A helical protein surface that mixes hydrocarbon side chains with polar and charged ones poses a problem of fit: a binder has to shield the greasy parts from water without stranding polar groups that need a partner. Here that surface belongs to the Gag protein of Rotaria magnacalcarata, possibly a single domain of it, and the binder is a nanobody. All structures are predicted, and every verdict on binding is computed from their interfaces rather than measured.

Target sequence: MESNSFVNLIQSTALKELPKFTSDPQQKVTQFIDGVERFGTFTKLNESLLHTIATIELGGAAFNWYDNNKETLRSCRELKQHLRERFKPSLSTAKTQLK

Starting nanobody: QVQLVESGGGLVQAGGSLRLSCAASGRGVILFRIGWFRQAPGKEREIVGAILILLGNTYYADSVRGRVTISRDYAQNTVYLQMNSLKPEDTAVYYCAASSKLTPDSYLRPEDYDYWGQGTQVTVSS

Predicted starting complex, target first:
């Protein structure tokens, strides 16, 4: 971070780019996971903090699922893997049916 | 909601040091900006410094630059204000405040912050 104004602009930009995921039909779980990973790479956060951030950005049914299953979702790796399995293609299938 | 509780204030002699704590709670507070403010009797509340909890970036007011350090402990969601070389003019009630609003020009004024602690008194004797 290289300028004084940069701190506030970078904060606002980085946090605005952090995706949210509620499992609504419009959302793709893979896009959420990819966005969290990009945020982690850009900010150089450790895995524990990245896990915390990801759980904060879950909402609605996705958060309820997380909250009910925490014991198997303790790491960022486990969270990403189980998110992919739990919320797989039903969103993609719905979009395919729009034709 | 976000709650903030300051602690660590007290009486200290000039030249001494003191560390204040701001325990923050609430979902998502790690994404917030924490500001330390102080208010001496008869004066307006003024910024001492600020930190982004998540990213660790800090700001310090010129009046305290070089004498204070702001840090955080992720495990406890706690922000610290380390004050060294204290002077009688540092006597004030110190507040921590939090904002989820991250506009580039909105971190210096009390009105930029939505949540406030109750304050902790710091008194520096001559």
């Amino acid at each position: 971070m290289e300028s004084n104004s940069f701190v506030n602009l970078i904060q606002s930009t980085a946090l605005k780019e952090l995706p949210k995921f509620t499992s609504d039909p419009q959302q793709k779980v893979t896009q959420f996971i990819d966005g969290v990973e990009r945020f982690g790479t850009f900010t150089k956060l450790n895995e524990s903090l990245l896990h915390t951030i990801a759980t904060i950005e879950l909402g609605g049914a996705a958060f309820n699922w997380y909250d009910n299953n925490k014991e198997t979702l303790r790491s960022c790796r486990e969270l990403k893997q189980h998110l992919r399995e739990r919320f797989k293609p039903s969103l993609s299938t719905a979009k395919t049916q729009l034709k | 909601q976000v709650q903030l509780v300051e602690s660590g204030g007290g009486l200290v002699q000039a030249g001494g040091s003191l560390r204040l704590s701001c325990a923050a709670s609430g979902r998502g507070v790690i994404l917030f900006r924490i500001g330390w403010f102080r208010q001496a009797p008869g004066k307006e509340r003024e910024i001492v410094g600020a930190i982004l909890i998540l990213l660790g970036n800090t700001y310090y007011a010129d009046s305290v630059r070089g004498r204070v350090t702001i840090s955080r402990d992720y495990a406890q969601n706690t922000v610290y204000l380390q004050m060294n070389s204290l002077k009688p003019e540092d006597t004030a009630v110190y507040y921590c405040a939090a904002s989820s609003k991250l506009t580039p020009d909105s971190y210096l004024r009390p009105e930029d912050y939505d949540y406030w602690g109750q304050g902790t008194q710091v008194t520096v004797s001559s």

Numbering runs sequentially along each chain, not by an antibody convention. Each round mutates the reference, the best design so far, which at first is the starting nanobody.

Round 1 changes L to F at position 31, in CDR1. Note that this is expected to weaken the complex greatly. Binder L31 rests against target I53, whereas the variant has no dependable pose. The ring may be hard to accommodate among these particular neighbours.

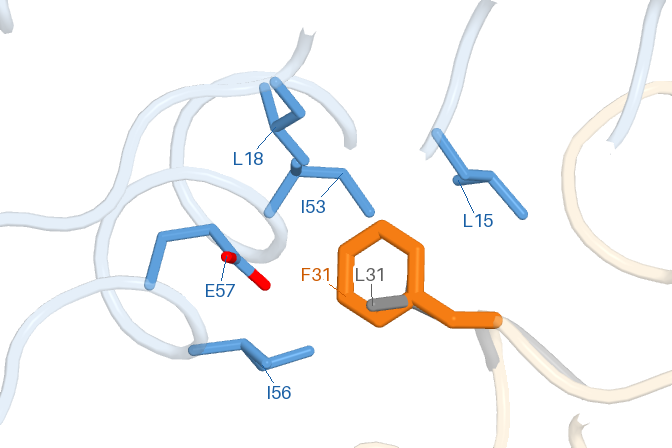
L to F at position 31 near target L15, I53 and I56, overlaid on the reference pose, with the old side chain gray, the new one orange and target residues blue. These views use one predicted model apiece and draw its polar contacts as dashes; the text follows the consensus of the predictions, so the two can differ.

Round 2 changes L to D at position 55, L to Y at 102 and T to S at 103. Placed in the reference, these shift predicted binding very unfavorably, leaving the pose uncertain. In the reference, binder L55 meets target Q11 and T43, L102 touches target L15 and hydrogen-bonds through its backbone to S12, and T103 has no lasting contact. Burying aspartate could be costly, but the effects cannot be separated.

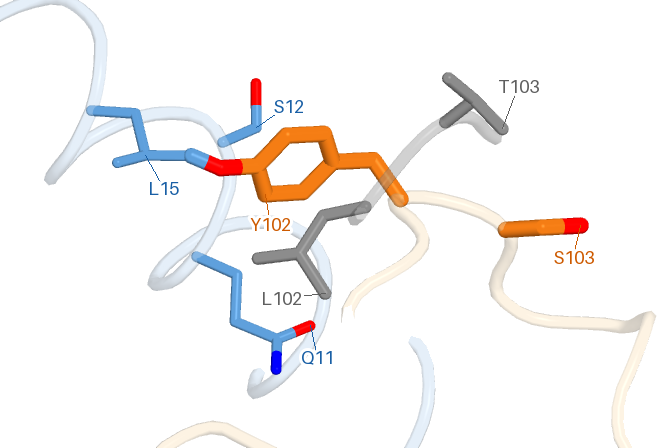
L to Y at position 102 and T to S at 103, near target Q11, S12 and L15.

Round 3 changes Y to N at position 107, in CDR3, and yields a predicted binder about equivalent to the reference. Neither side chain steadily touches the target, which may explain the tolerance, although the pose shifts. Y107 stays.

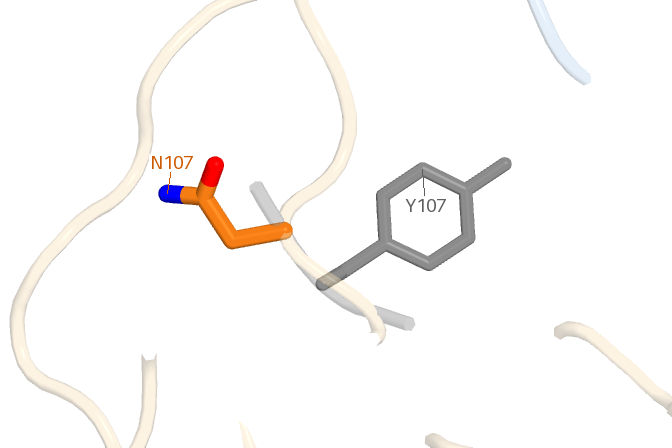
Y to N at position 107, with the old binder overlaid on the new pose and no target residue close enough to draw.

Round 4 changes L to I at position 54 and L to F at 55, both in CDR2. The pair is expected to strengthen the complex and is carried forward. Binder I54 keeps target L45 and I53, gives up F39, and gains L15 and L49. Binder F55 keeps Q11 and T43 and adds L15, which binder L52 now reaches too. Better burial of that target leucine plausibly helps, though neither mutation can take sole credit.

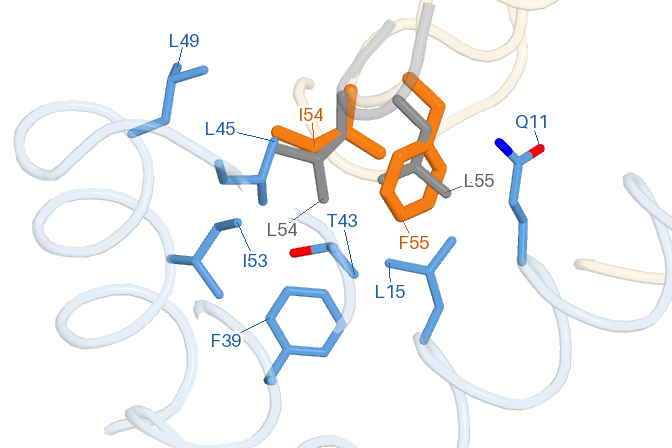
L to I at position 54 and L to F at 55, near target L15, F39, T43, L45 and I53.

Round 5 places L to Y at position 102 in the new reference, and predicted binding shifts sharply for the worse. Binder L102 lies against target S12, L15 and K16 and makes its backbone hydrogen bond to S12; with tyrosine, no reliable pose emerges. The larger ring may prevent this close approach.

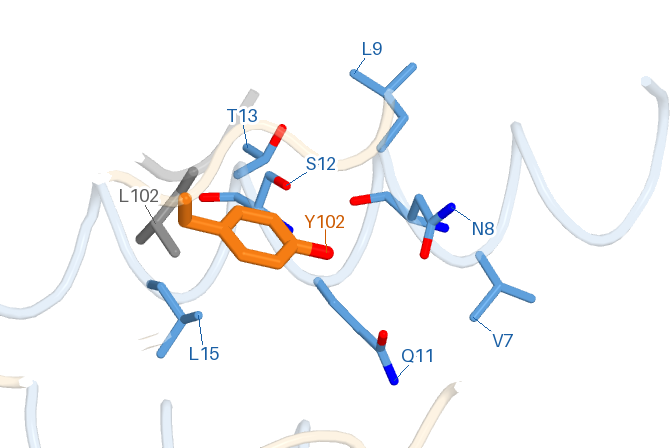
L to Y at position 102, overlaid on the reference pose near target Q11, S12 and L15.

Round 6 applies R to V at position 27, I to V at 30 and L to S at 102, yielding a much looser predicted binder with no settled pose. Binder R27 hydrogen-bonds to the target backbone at T55, I56 and L58, which a valine side chain cannot do. I30 only grazes target L49 and I56, while serine offers little to replace L102's packing. Any of these losses could contribute.

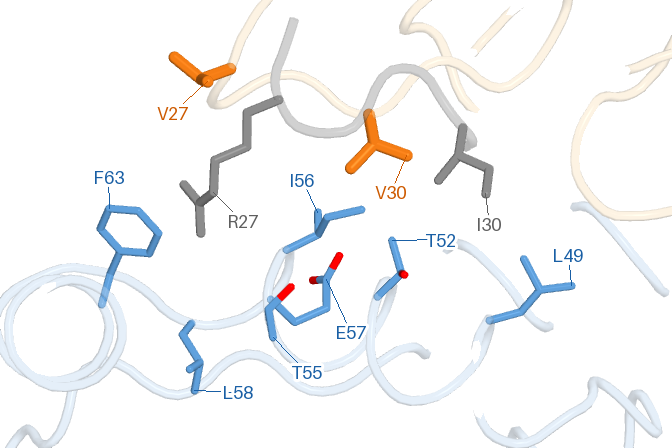
R to V at position 27 and I to V at 30, overlaid on the reference pose near target T55, I56 and L58.

Round 7 changes I to M at position 54 and F to L at 55. These are expected to weaken the complex severely. The binder's I54 and F55 both cover target L15, and the replacements give no trustworthy pose. Since both are also hydrophobic, shape probably matters as well as greasiness.

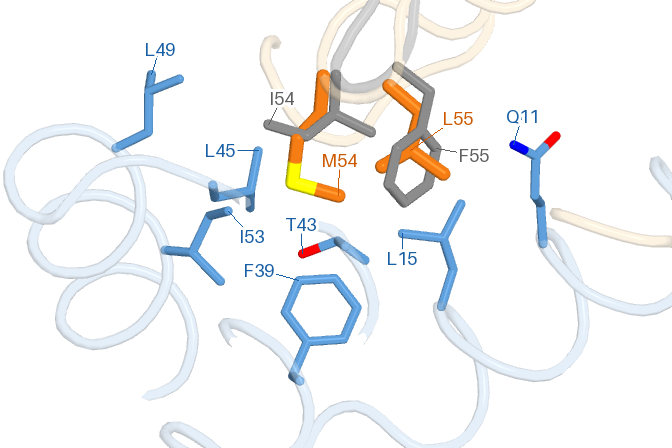
I to M at position 54 and F to L at 55, near target L15, T43, L45 and I53.

Round 8 places L to Y at position 52 in the reference, leaving predicted binding about where it was. The tyrosine preserves the leucine's contact with target L15 and adds Q11. There seems to be room for a ring, but an extra contact need not be a gain, and L52 is retained.

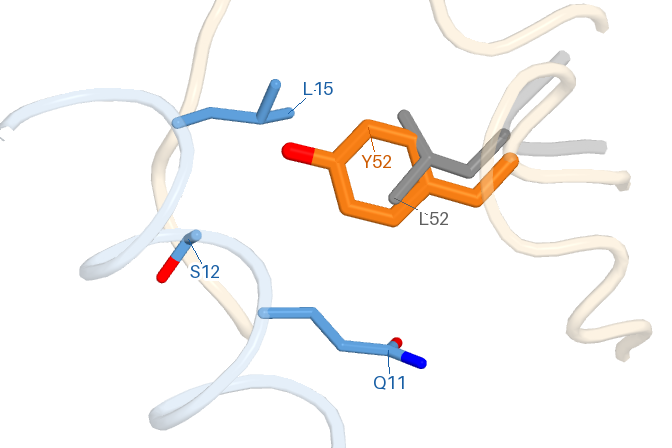
L to Y at position 52, near target Q11, S12 and L15.

Round 9 applies L to M at position 31, F to P at 55 and N to V at 57. The result is a far looser predicted binder whose placement is unresolved. Valine cannot reproduce binder N57's hydrogen bond to target Q11, proline removes F55's ring and constrains the loop, and methionine alters the side chain facing target I53. No single cause can be identified.

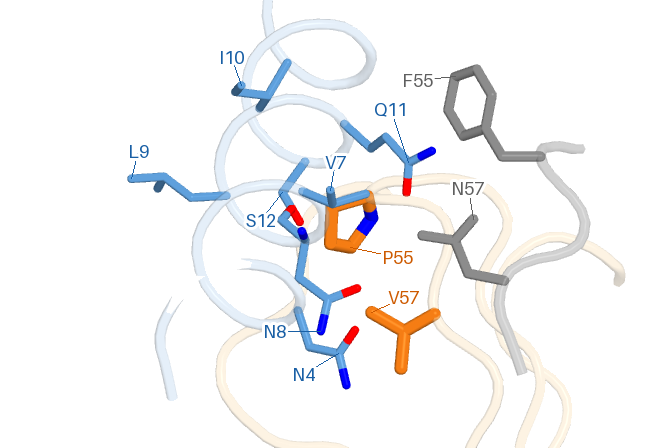
F to P at position 55 and N to V at 57, overlaid on the reference pose near target V7, N8 and Q11.

Round 10 changes F to I at position 55, which is expected to weaken the complex. Binder F55 spans target Q11, L15 and T43, whereas the variant cannot be placed with confidence. A shorter, branched side chain probably covers that stretch less well than a flat ring.

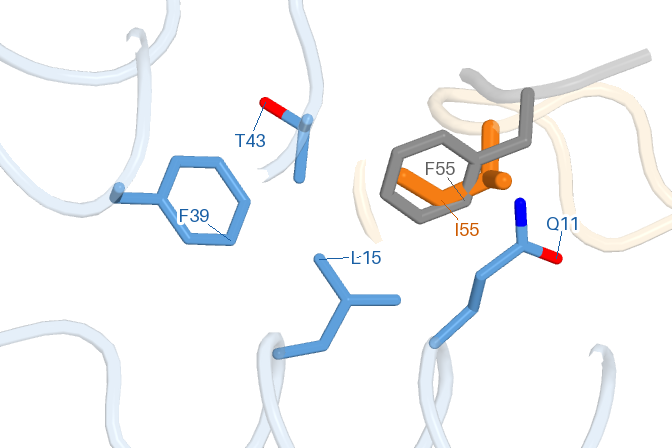
F to I at position 55, near target Q11, L15, F39 and T43.

Round 11 places L to Y at position 31 and F to N at 55 in the reference. Predicted binding shifts very unfavorably, with no clear pose. Both mutations bring polar groups to packing positions, one facing target I53 and the other L15, and either might pay a price for shedding water.

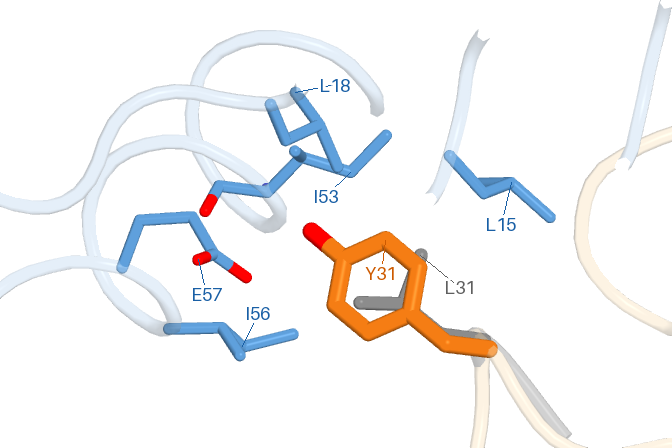
L to Y at position 31, overlaid on the reference pose near target L15, I53 and I56.

Round 12 applies I to V at position 30, L to V at 31 and F to L at 55, yielding a much looser predicted binder without a dependable pose. Every replacement is smaller, so the contacts with target I53 and L15 may be underfilled, though the blame cannot be divided.

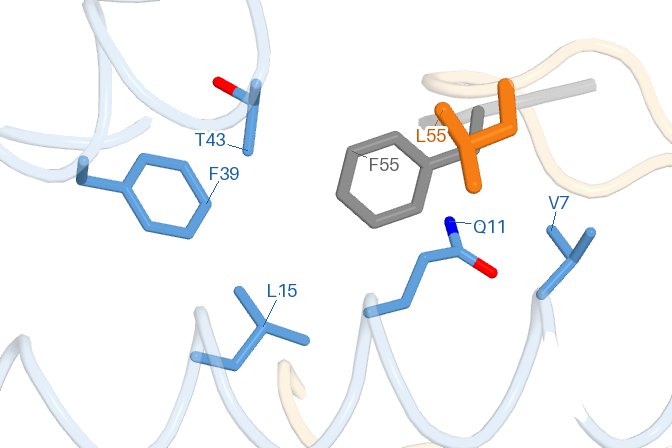
F to L at position 55, near target Q11, L15 and T43.

Round 13 changes L to P at position 52. Note that this is expected to weaken the complex greatly. Binder L52 touches target L15, while the proline variant finds no convincing pose. Proline reaches less far and may also distort CDR2.

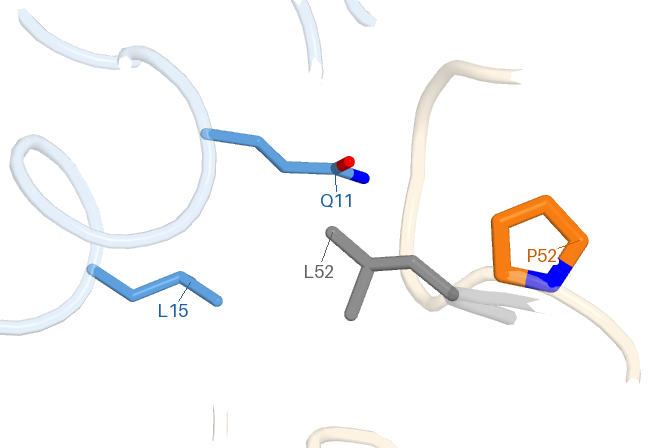
L to P at position 52, near target Q11 and L15.

Round 14 places L to N at position 52 in the reference, shifting predicted binding sharply downward and leaving the pose in doubt. Asparagine is close to leucine in size but presents an amide to target L15. With tyrosine tolerated and proline not, this position appears to need a sizeable nonpolar surface.

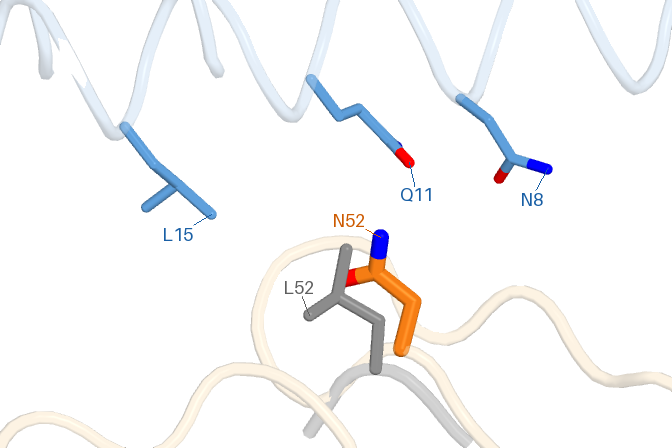
L to N at position 52, overlaid on the reference pose near target N8, Q11 and L15.

Round 15 applies F to G at position 55 and yields a far looser predicted binder, with no reliable pose. Glycine leaves no side chain to cover target Q11, L15 and T43. The penalty exceeds isoleucine's, suggesting that nonpolar bulk matters here, although added loop flexibility could contribute.

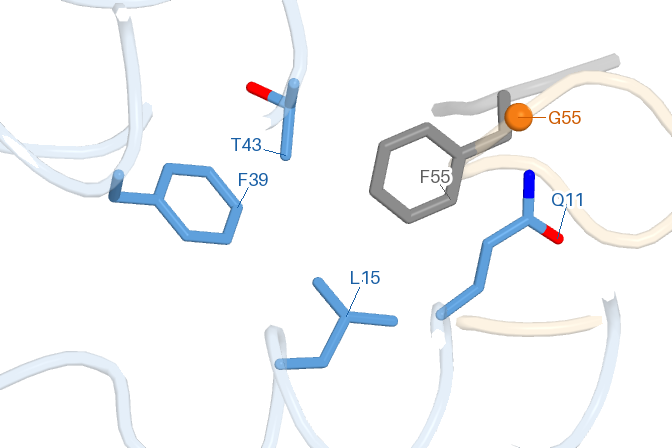
F to G at position 55, overlaid on the reference pose near target Q11, L15 and T43.

Round 16 changes G to R at position 28, in CDR1. This is expected to strengthen the complex, and it joins the reference. Where glycine only brushes target I56, arginine packs against it, hydrogen-bonds to its backbone and forms a salt bridge with E57. These gains apparently outweigh the nearby positive charge of target K20 and binder R27's loss of its F63 contact and its bonds to the I56 and L58 backbone.

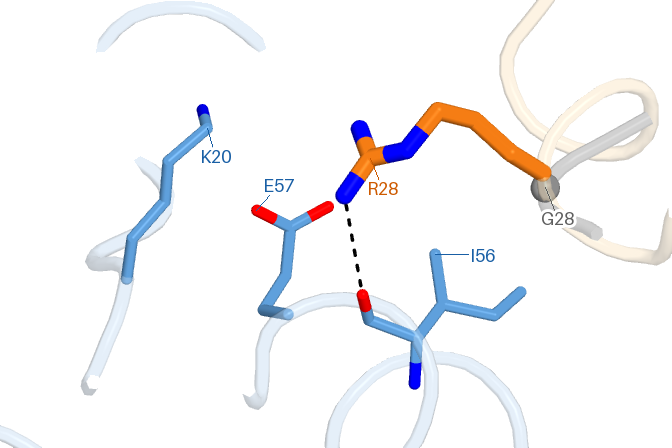
G to R at position 28, near target K20, I56 and E57.

Round 17 places I to L at position 30, L to F at 31 and I to L at 54 in the reference. Together they shift predicted binding favorably and are kept. Binder L30 settles against target I56, F31 extends from I53 to L15, L18, I56 and E57, and L54 trades L49 for F39. Binder A50, L52 and N57 gain contacts with target F6, while the binder's L52, L102 and P104 let go of target L15, K16 and N8, respectively.

The same F31 fares badly in round 1, but it now has R28, L30 and F55 alongside it. Its value therefore seems to depend on context, although this round does not isolate its contribution.

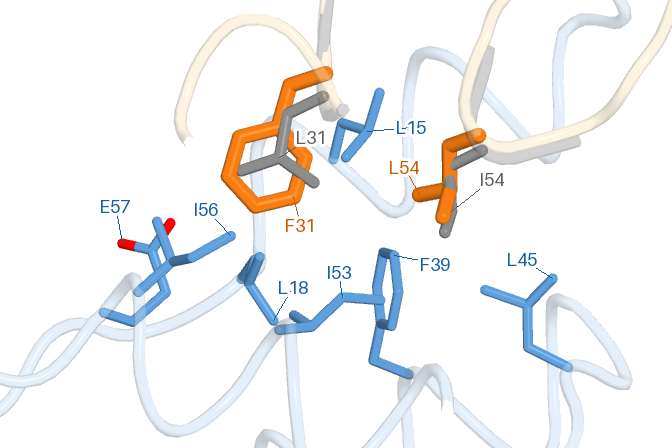
L to F at position 31 and I to L at 54, near target L15, L18, F39, I53 and I56.

This last reference is the best design overall, with a confidently modelled interface and far better predicted binding than the start. It differs from the starting nanobody by R28, L30, F31 and F55.

Final nanobody: QVQLVESGGGLVQAGGSLRLSCAASGRRVLFFRIGWFRQAPGKEREIVGAILILFGNTYYADSVRGRVTISRDYAQNTVYLQMNSLKPEDTAVYYCAASSKLTPDSYLRPEDYDYWGQGTQVTVSS

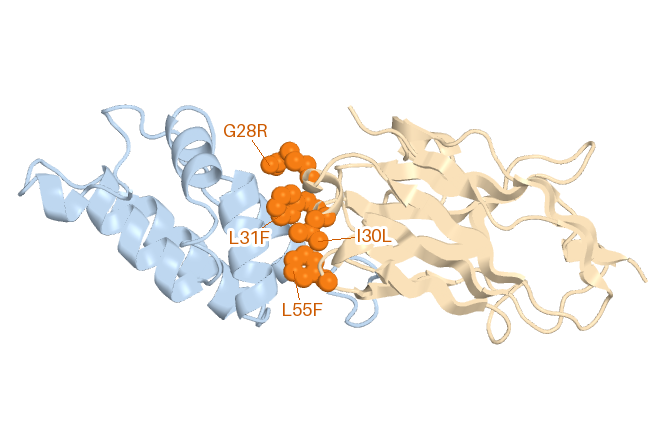
The final complex, with the target pale blue, the binder pale orange and side chains that differ from the start as orange spheres.

For this target, the predictions favor well-fitted hydrophobic coverage with polar partners at the edges. Binder F55 covers target Q11, L15, T43 and L45, L54 meets F39, L45 and I53, and L102 adds to the cover on L15. Given suitable neighbours, phenylalanine at binder position 31 spans target L15, L18, I53 and I56, with L30 also against I56. Position 52 suits a sizeable, largely nonpolar side chain, which in the final model lies on target F6 and V7. At the edges, binder R28 pairs with target E57, and N57 hydrogen-bonds to Q11 and the F6 backbone. The predictions argue against shrinking F55, putting proline or asparagine at 52, or putting tyrosine at 102, and against assuming that a mutation behaves alike in every background.